# Editing a nanobody against a Leucobacter cupredoxin-like protein

The target is an EfeO-type cupredoxin-like domain-containing protein from Leucobacter.

Target sequence: MLAILLSVGLAGCAAGKPPVVPSDDDAKVAVTVRVVDNSFEPSEITIDAGQAVNWVFEGPSSEHDVVADDGSFVSELMRSGSYTHVFTDAGSFDYLCSTHPEMRGNVTVE

Starting nanobody, numbered sequentially along the chain: QVQLVETGGGLVQPGGSLRLSCTASGFTFSTKSMTWYRQAPGKQRELVAVILAVNNYTNYTDSVRGRFTISRDNTKNMVYLQMNSLKPEDTAVYYCNVFGGDSWGQGTQVTVSS

This is the structural model for those sequences.
Amino acid sequence: MLAILLSVGLAGCAAGKPPVVPSDDDAKVAVTVRVVDNSFEPSEITIDAGQAVNWVFEGPSSEHDVVADDGSFVSELMRSGSYTHVFTDAGSFDYLCSTHPEMRGNVTVE
Amino acid sequence: QVQLVETGGGLVQPGGSLRLSCTASGFTFSTKSMTWYRQAPGKQRELVAVILAVNNYTNYTDSVRGRFTISRDNTKNMVYLQMNSLKPEDTAVYYCNVFGGDSWGQGTQVTVSS
Repeated sequence: MLAILLSVGLAGCAAGKPPVVPSDDDAKVAVTVRVVDNSFEPSEITIDAGQAVNWVFEGPSSEHDVVADDGSFVSELMRSGSYTHVFTDAGSFDYLCSTHPEMRGNVTVE
Repeated sequence: QVQLVETGGGLVQPGGSLRLSCTASGFTFSTKSMTWYRQAPGKQRELVAVILAVNNYTNYTDSVRGRFTISRDNTKNMVYLQMNSLKPEDTAVYYCNVFGGDSWGQGTQVTVSS
């Protein structure tokens, strides 16, 4: 078979979704954010460093994810389920849904 | 202070192309994700495209997907919007911004008229 597949990679290697970061499933949840068509509820939250946020995917129609601006948390696409991230550092963390970029949220960590 | 200057707008026929540019200053450009928004007369400003700082991941609102391409040049502190196959409904003032930002430039007018 031809080894010319290398020539396709340049165009097909345009930036994809950042790598999924595994959920912190064992963490004690401080705040829950509902992920629905097409919003994060609440969209802006404040927590203390060391606390965890749990995003609960409720759909009902569309798959969503959470994708941090800096890549520090990235979930899989889900219609239902949850994703948890422990925030260890103070800062401001913007995120979006990769399939609905108008869906925006923020976690402020103190 | 965050400053954003949009250029490259103009009048173009349906099916035409334009390339918008945004010069950004007042922040560390290479570490910030960038967006394009547009606002048509009498309508709310809507997101058009986003490019994340972390890996240059791009995404688009459905009405422009496949026609518009966002890109950036960190050495020049610039973000671009290549607009192809333009339609009258793309007529708007186009704005760039830092993702999540509240500072706005004057924008650049794009008019698509037959």

Every structure and outcome here comes from computation, not from measurement.

## Round 1: F99→L

Is predicted binding lower or higher after F99→L? Much lower. The binder's F99, in CDR3, rests against the target's strand residues D94, Y95, L96 and R104. With leucine, the nanobody can no longer be placed reliably, which suggests that this surface needs a broad, flat ring. The starting sequence remains the working design.

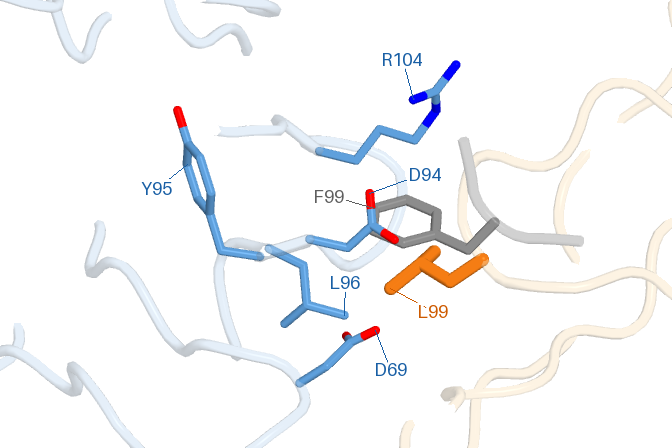
F99→L beside target D69, D94, Y95, L96 and R104, with the old side chain gray, the new one orange and target residues blue. Dashes in these pictures mark polar contacts in a single prediction; only those that persist from model to model count as bonds in the text.

## Round 2: F99→W

Is F99→W likely to hurt the interaction? Yes, predicted binding weakens, so phenylalanine stays. Tryptophan keeps the same target partners and also reaches D69. The contacts alone don't explain the loss, though the larger ring may fit less comfortably.

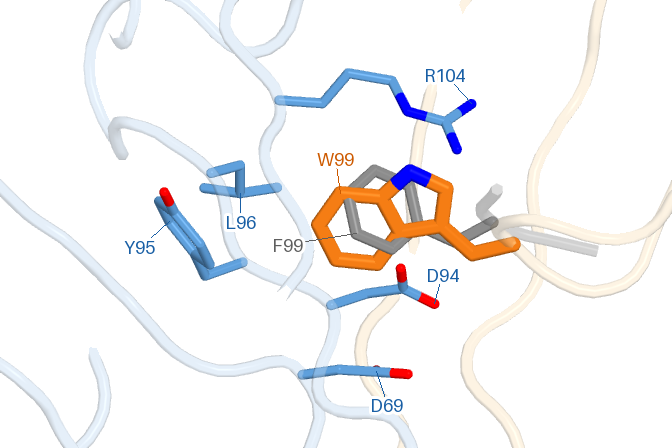
F99→W with target D69, D94, Y95, L96 and R104.

## Round 3: S33→H

What does S33→H do to predicted affinity? It lowers it sharply, and the replacement is dropped. The binder's S33, in CDR1, hydrogen-bonds to target D69, whereas the histidine version has no dependable modelled complex. A ring probably cannot fit where the small hydroxyl meets the carboxylate.

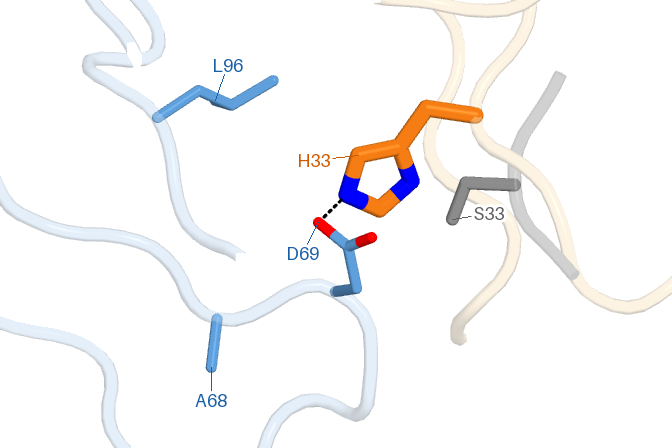
S33→H near target A68, D69 and L96.

## Round 4: Y57→L + F99→Y

Does Y57→L + F99→Y make modelled binding weaker or stronger? Far weaker, so neither is kept. The binder's Y57, in CDR2, lies against target G16, K17, P18 and S98 and hydrogen-bonds to the S98 backbone. Leucine removes its ring and hydroxyl, while tyrosine adds a hydroxyl at binder position 99. No convincing arrangement emerges, and the blame cannot be divided.

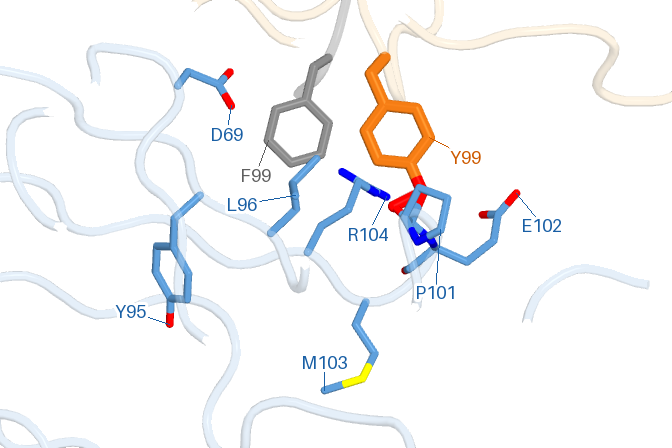
F99→Y among target D69, Y95, L96, P101 and R104.

## Round 5: N55→I

Should we expect N55→I to harm binding? Yes, the predicted loss is large, and asparagine stays. The binder's N55, in CDR2, touches target P18 and hydrogen-bonds to the backbone of G16. An isoleucine side chain cannot make that bond, and its branching may strain the loop. Either could explain why the nanobody's placement becomes uncertain.

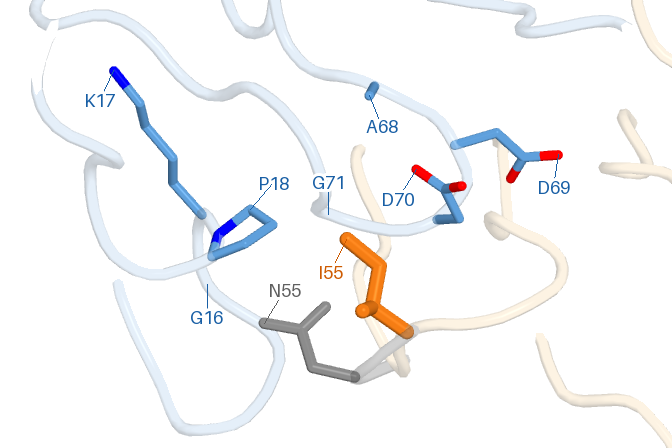
N55→I with target G16 to P18 and A68 to G71.

## Round 6: A53→Y

How does A53→Y affect predicted affinity? It raises it, and Y53 joins the working design. Alanine at this CDR2 position only grazes target D69, while tyrosine lies against both D69 and D70, apparently filling unused space along that loop. The binder's L52 and V54 also gain contact with D69, and its framework residue L47 reaches target E102.

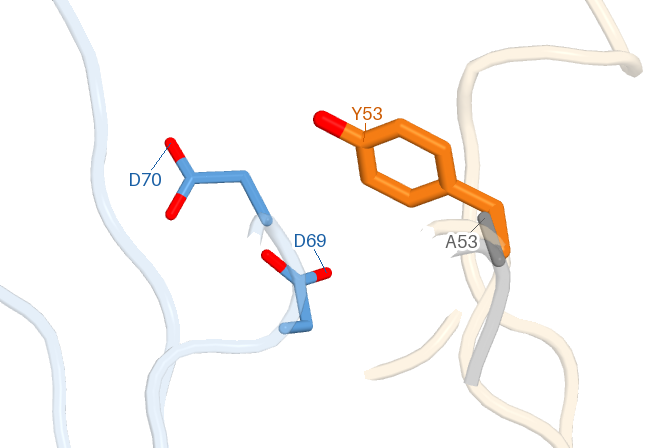
A53→Y beside target D69 and D70.

## Round 7: N59→F

Is computed binding lower or higher after N59→F? Much higher, so F59 is carried forward. The binder's N59, in CDR2, touches target P101 and hydrogen-bonds to the S98 backbone. Phenylalanine gives up that bond and spreads across target K17, L96, S98 and P101.

The binder's N55 and Y57 also lose their hydrogen bonds to the target backbone, and its V54 leaves target D69. Burying a ring against leucine and proline seems to outweigh those losses.

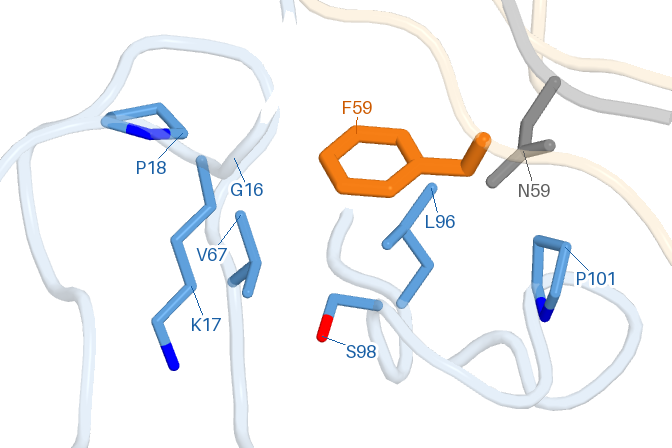
N59→F among target K17, L96, S98 and P101.

## Round 8: V54→K + N56→W

Is V54→K + N56→W likely to damage the interaction? Yes, severely in the prediction, and both are discarded. In CDR2, K54 touches target D70 as valine does, without forming a salt bridge. N56 only brushes target A14, and W56 finds no lasting partner.

Elsewhere, binder S33, L52 and F99 lose packing against target D69, P18 and Y95, respectively. One or both replacements may shift how the nanobody sits.

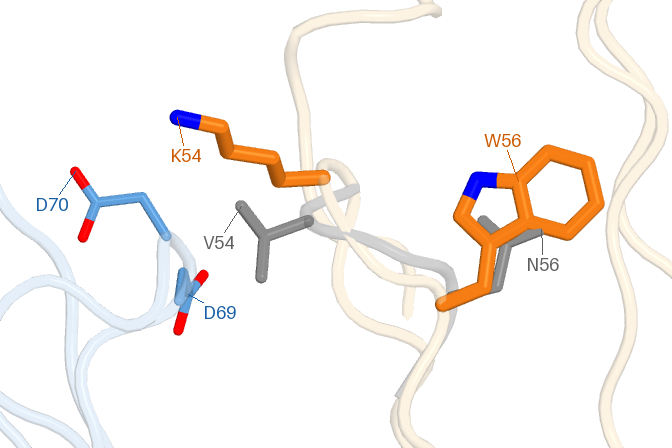
V54→K + N56→W near target D69 and D70, with the old binder laid onto the new pose.

## Round 9: S33→T

What happens to expected affinity with S33→T? It falls steeply, so serine stays. Threonine keeps both the hydrogen bond and the packing with target D69, but binder F99 loses its contact with D69, and L47 loses target E102. Together with the histidine result, this suggests a site too tight for even an extra methyl group.

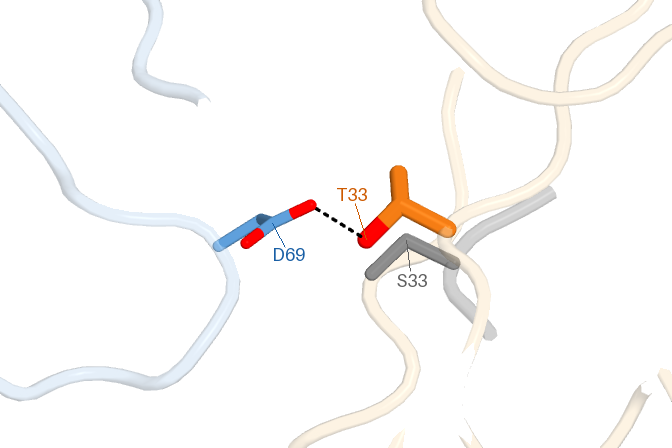
S33→T beside target D69.

## Round 10: Y57→M + F99→R

Does predicted binding go down or up with Y57→M + F99→R? Far down, and the working design is unchanged. M57 keeps tyrosine's contacts with target G16, K17 and P18. R99 forms a salt bridge with target D69, hydrogen-bonds to the Y95 backbone and still touches L96.

However, it gives up the ring's wider packing and brings a positive charge close to target R104. Binder S33 and L52 lose some packing too. Repulsion is a plausible contributor, but neither replacement is tested alone.

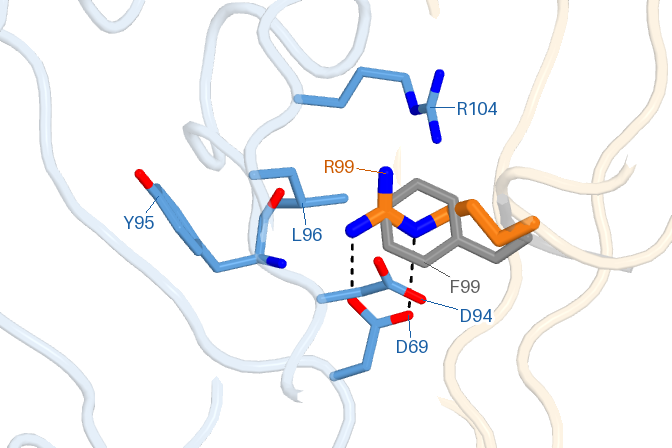
F99→R with target D69, D94, Y95, L96 and R104.

## Round 11: S30→E + N55→Y

Would S30→E + N55→Y be expected to hurt binding? No, it probably stays about the same, and the pair is not adopted. Binder position 30, in CDR1, has no stable target contact before or after. N55 now only skims target A14, and Y55 engages nothing consistently. Position 55 may be more tolerant than in round 5 because its hydrogen bond is already gone.

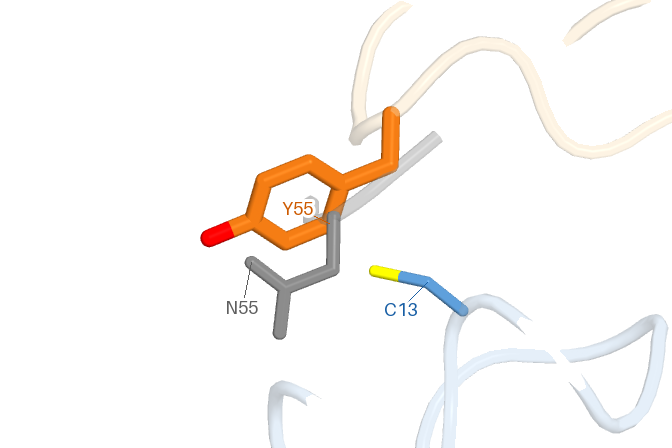
N55→Y with target C13.

## Round 12: Y57→W

What does Y57→W do to modelled affinity? It lowers it greatly, so tyrosine is retained. Both rings lie against target G16, K17 and P18, leaving the drop unexplained by the contacts. This loop may simply match tyrosine's shape better.

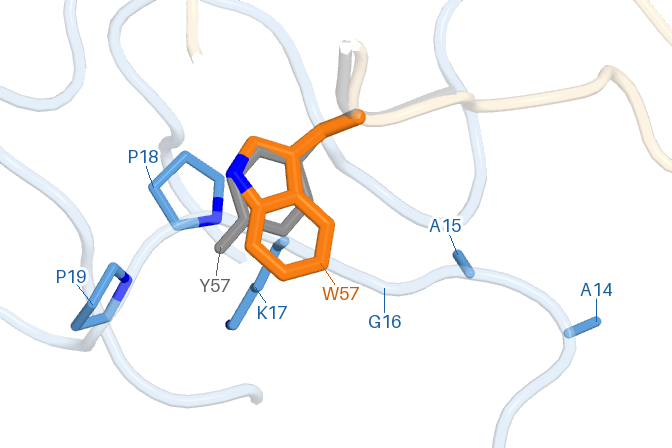
Y57→W along target A14 to P19.

## Round 13: K32→Y + F59→N

Is predicted binding weaker or stronger after K32→Y + F59→N? Much weaker, and both are rejected. Binder position 32, in CDR1, makes no persistent contact either way. Restoring N59 brings back the hydrogen bonds from binder N55, Y57 and N59 to the target backbone, but sacrifices the ring's packing on target K17, L96 and S98. Round 7 points to the lost ring as the likely cause, although Y32 could contribute.

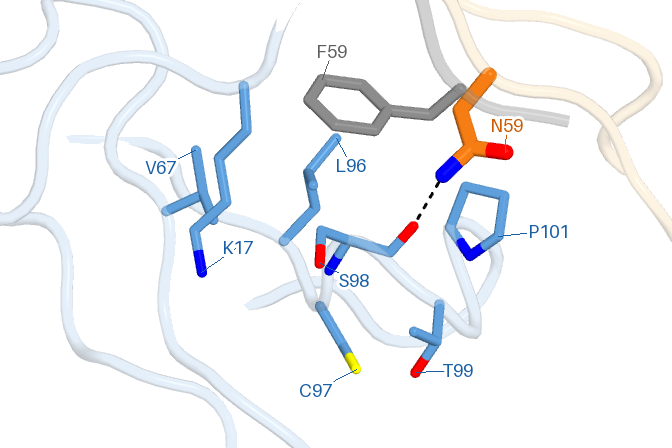
F59→N among target K17, L96, S98 and P101.

## Round 14: Y57→W + F99→Y

Is Y57→W + F99→Y likely to weaken the interaction? Yes, by a wide predicted margin, so neither is kept. W57 holds on to target P18 but trades G16 and K17 for A15 and G71. Y99 hydrogen-bonds to target R104 and the P101 backbone while leaving D69, D94 and Y95.

Binder S33 also loses its bond to target D69, and V50 parts from target L96. Since W57 is harmful alone, the share due to Y99 is unclear.

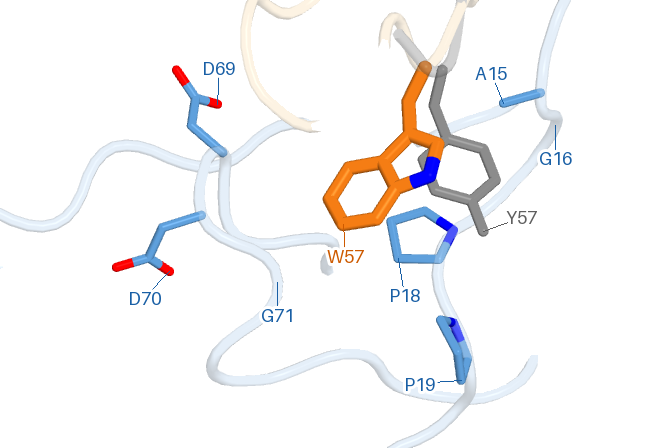
Y57→W with target A15, G16, P18 and G71.

## Round 15: G100→R

How does G100→R change computed affinity? It cuts it heavily, and glycine stays. This CDR3 glycine hardly reaches target R104, whereas arginine packs against target D94 and forms a salt bridge with it. Meanwhile, the binder's neighboring F99 loses target Y95. Glycine's flexibility may help seat that ring, which could matter more than the added charge pair.

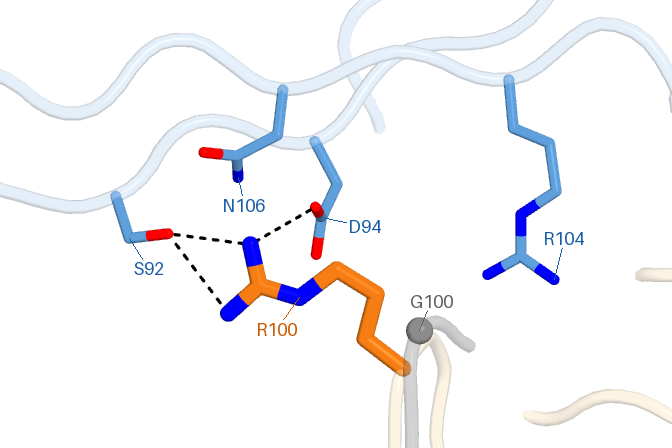
G100→R near target S92, D94, R104 and N106.

## Round 16: T58→V

Is expected binding lower or higher after T58→V? Neither, it is essentially the same, and the working design keeps threonine. This CDR2 residue makes only glancing contact with target A14 and G16, and the similarly shaped valine just brushes G16. The hydroxyl appears to add little.

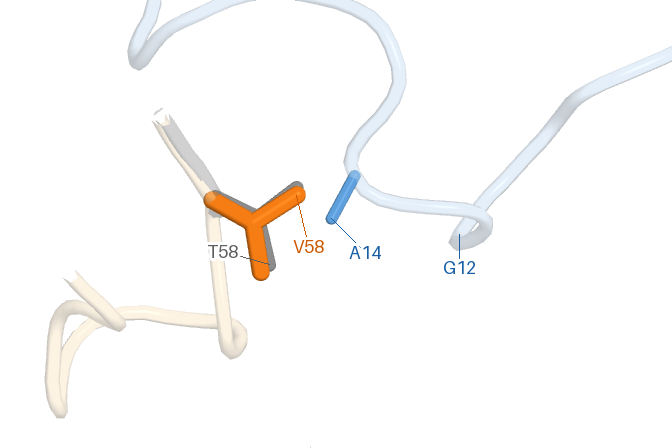
T58→V with target G12 and A14.

## Round 17: Y53→R + N55→M

Is Y53→R + N55→M likely to hurt the interaction? No, it is predicted to help, and both enter the working design. Where binder Y53 rests against target D69 and D70, R53 forms salt bridges with both and still packs against D69. Position 55 goes from a faint touch on target A14 to no regular contact. Matching the acidic loop with a positive charge is the likelier explanation, though the replacements are not tested separately.

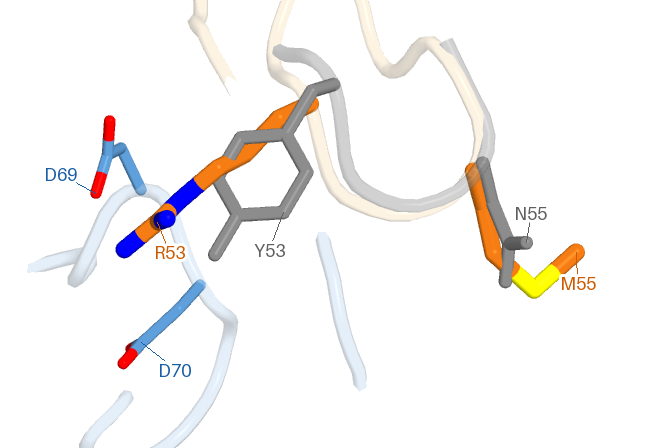
Y53→R + N55→M near target D69 and D70, with the old binder laid onto the new pose.

## Round 18: S33→D + L52→F

What does S33→D + L52→F do to predicted affinity? It lowers it drastically, and both are dropped. Aspartate puts a negative charge where binder S33 bonds to the acidic target D69. Phenylalanine adds bulk where L52, in CDR2, meets target P18 and D69. Either could be disruptive, but the modelled complex is too uncertain to show new contacts.

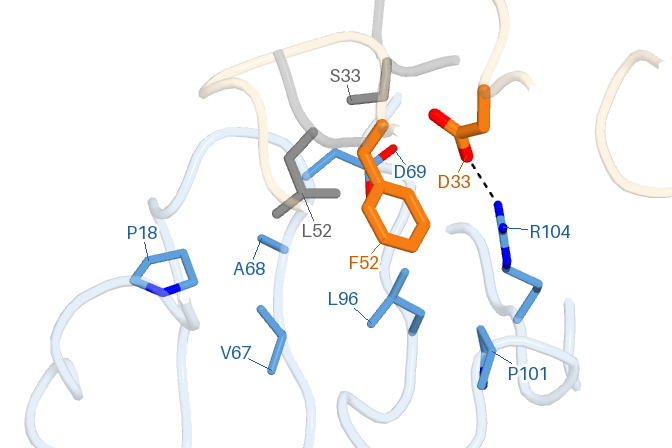
S33→D + L52→F with target P18, A68, D69 and L96.

## The resulting design

The best design overall comes from round 17. It carries A53→R + N55→M + N59→F relative to the start, has a confidently modelled interface and is predicted to bind far better.

Final sequence: QVQLVETGGGLVQPGGSLRLSCTASGFTFSTKSMTWYRQAPGKQRELVAVILRVMNYTFYTDSVRGRFTISRDNTKNMVYLQMNSLKPEDTAVYYCNVFGGDSWGQGTQVTVSS

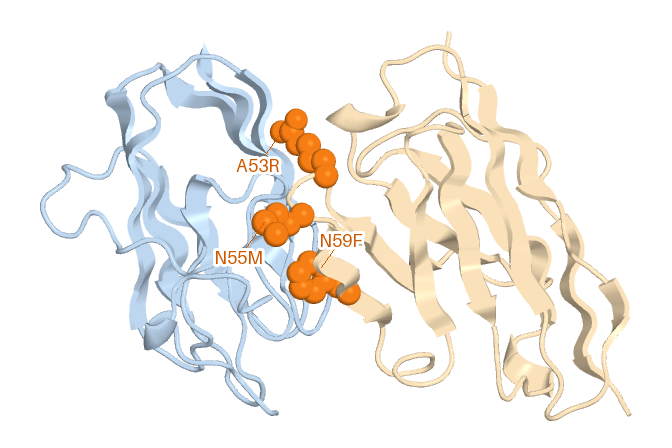
The whole final complex, with the target pale blue, the binder pale orange and side chains that differ from the start as orange spheres.

## What this target wants from a binder

The predictions favor phenylalanine at two binder positions around target L96. F59 covers the side toward target K17, S98 and P101, while F99 covers D94, Y95 and R104. At position 99, both the smaller leucine and the larger tryptophan fare worse. Binder V50 and L47 add packing nearby, though neither is varied.

At the target's acidic D69 and D70, the favored arrangement is a small serine hydroxyl at binder position 33 and a long side chain at 53, probably best a positive one, with L52 and V54 alongside. Against the target's G16 to P18 loop, the predictions prefer tyrosine at binder position 57. Binder positions 30 and 58 look tolerant, as does 55 once its hydrogen bond is gone.

The predictions argue against extra bulk at binder positions 33, 57 and 100 and, less directly, against placing like charges beside target D69 or R104. They also discourage gaining a hydrogen bond or salt bridge at the expense of the packing made by the binder's F59 or F99.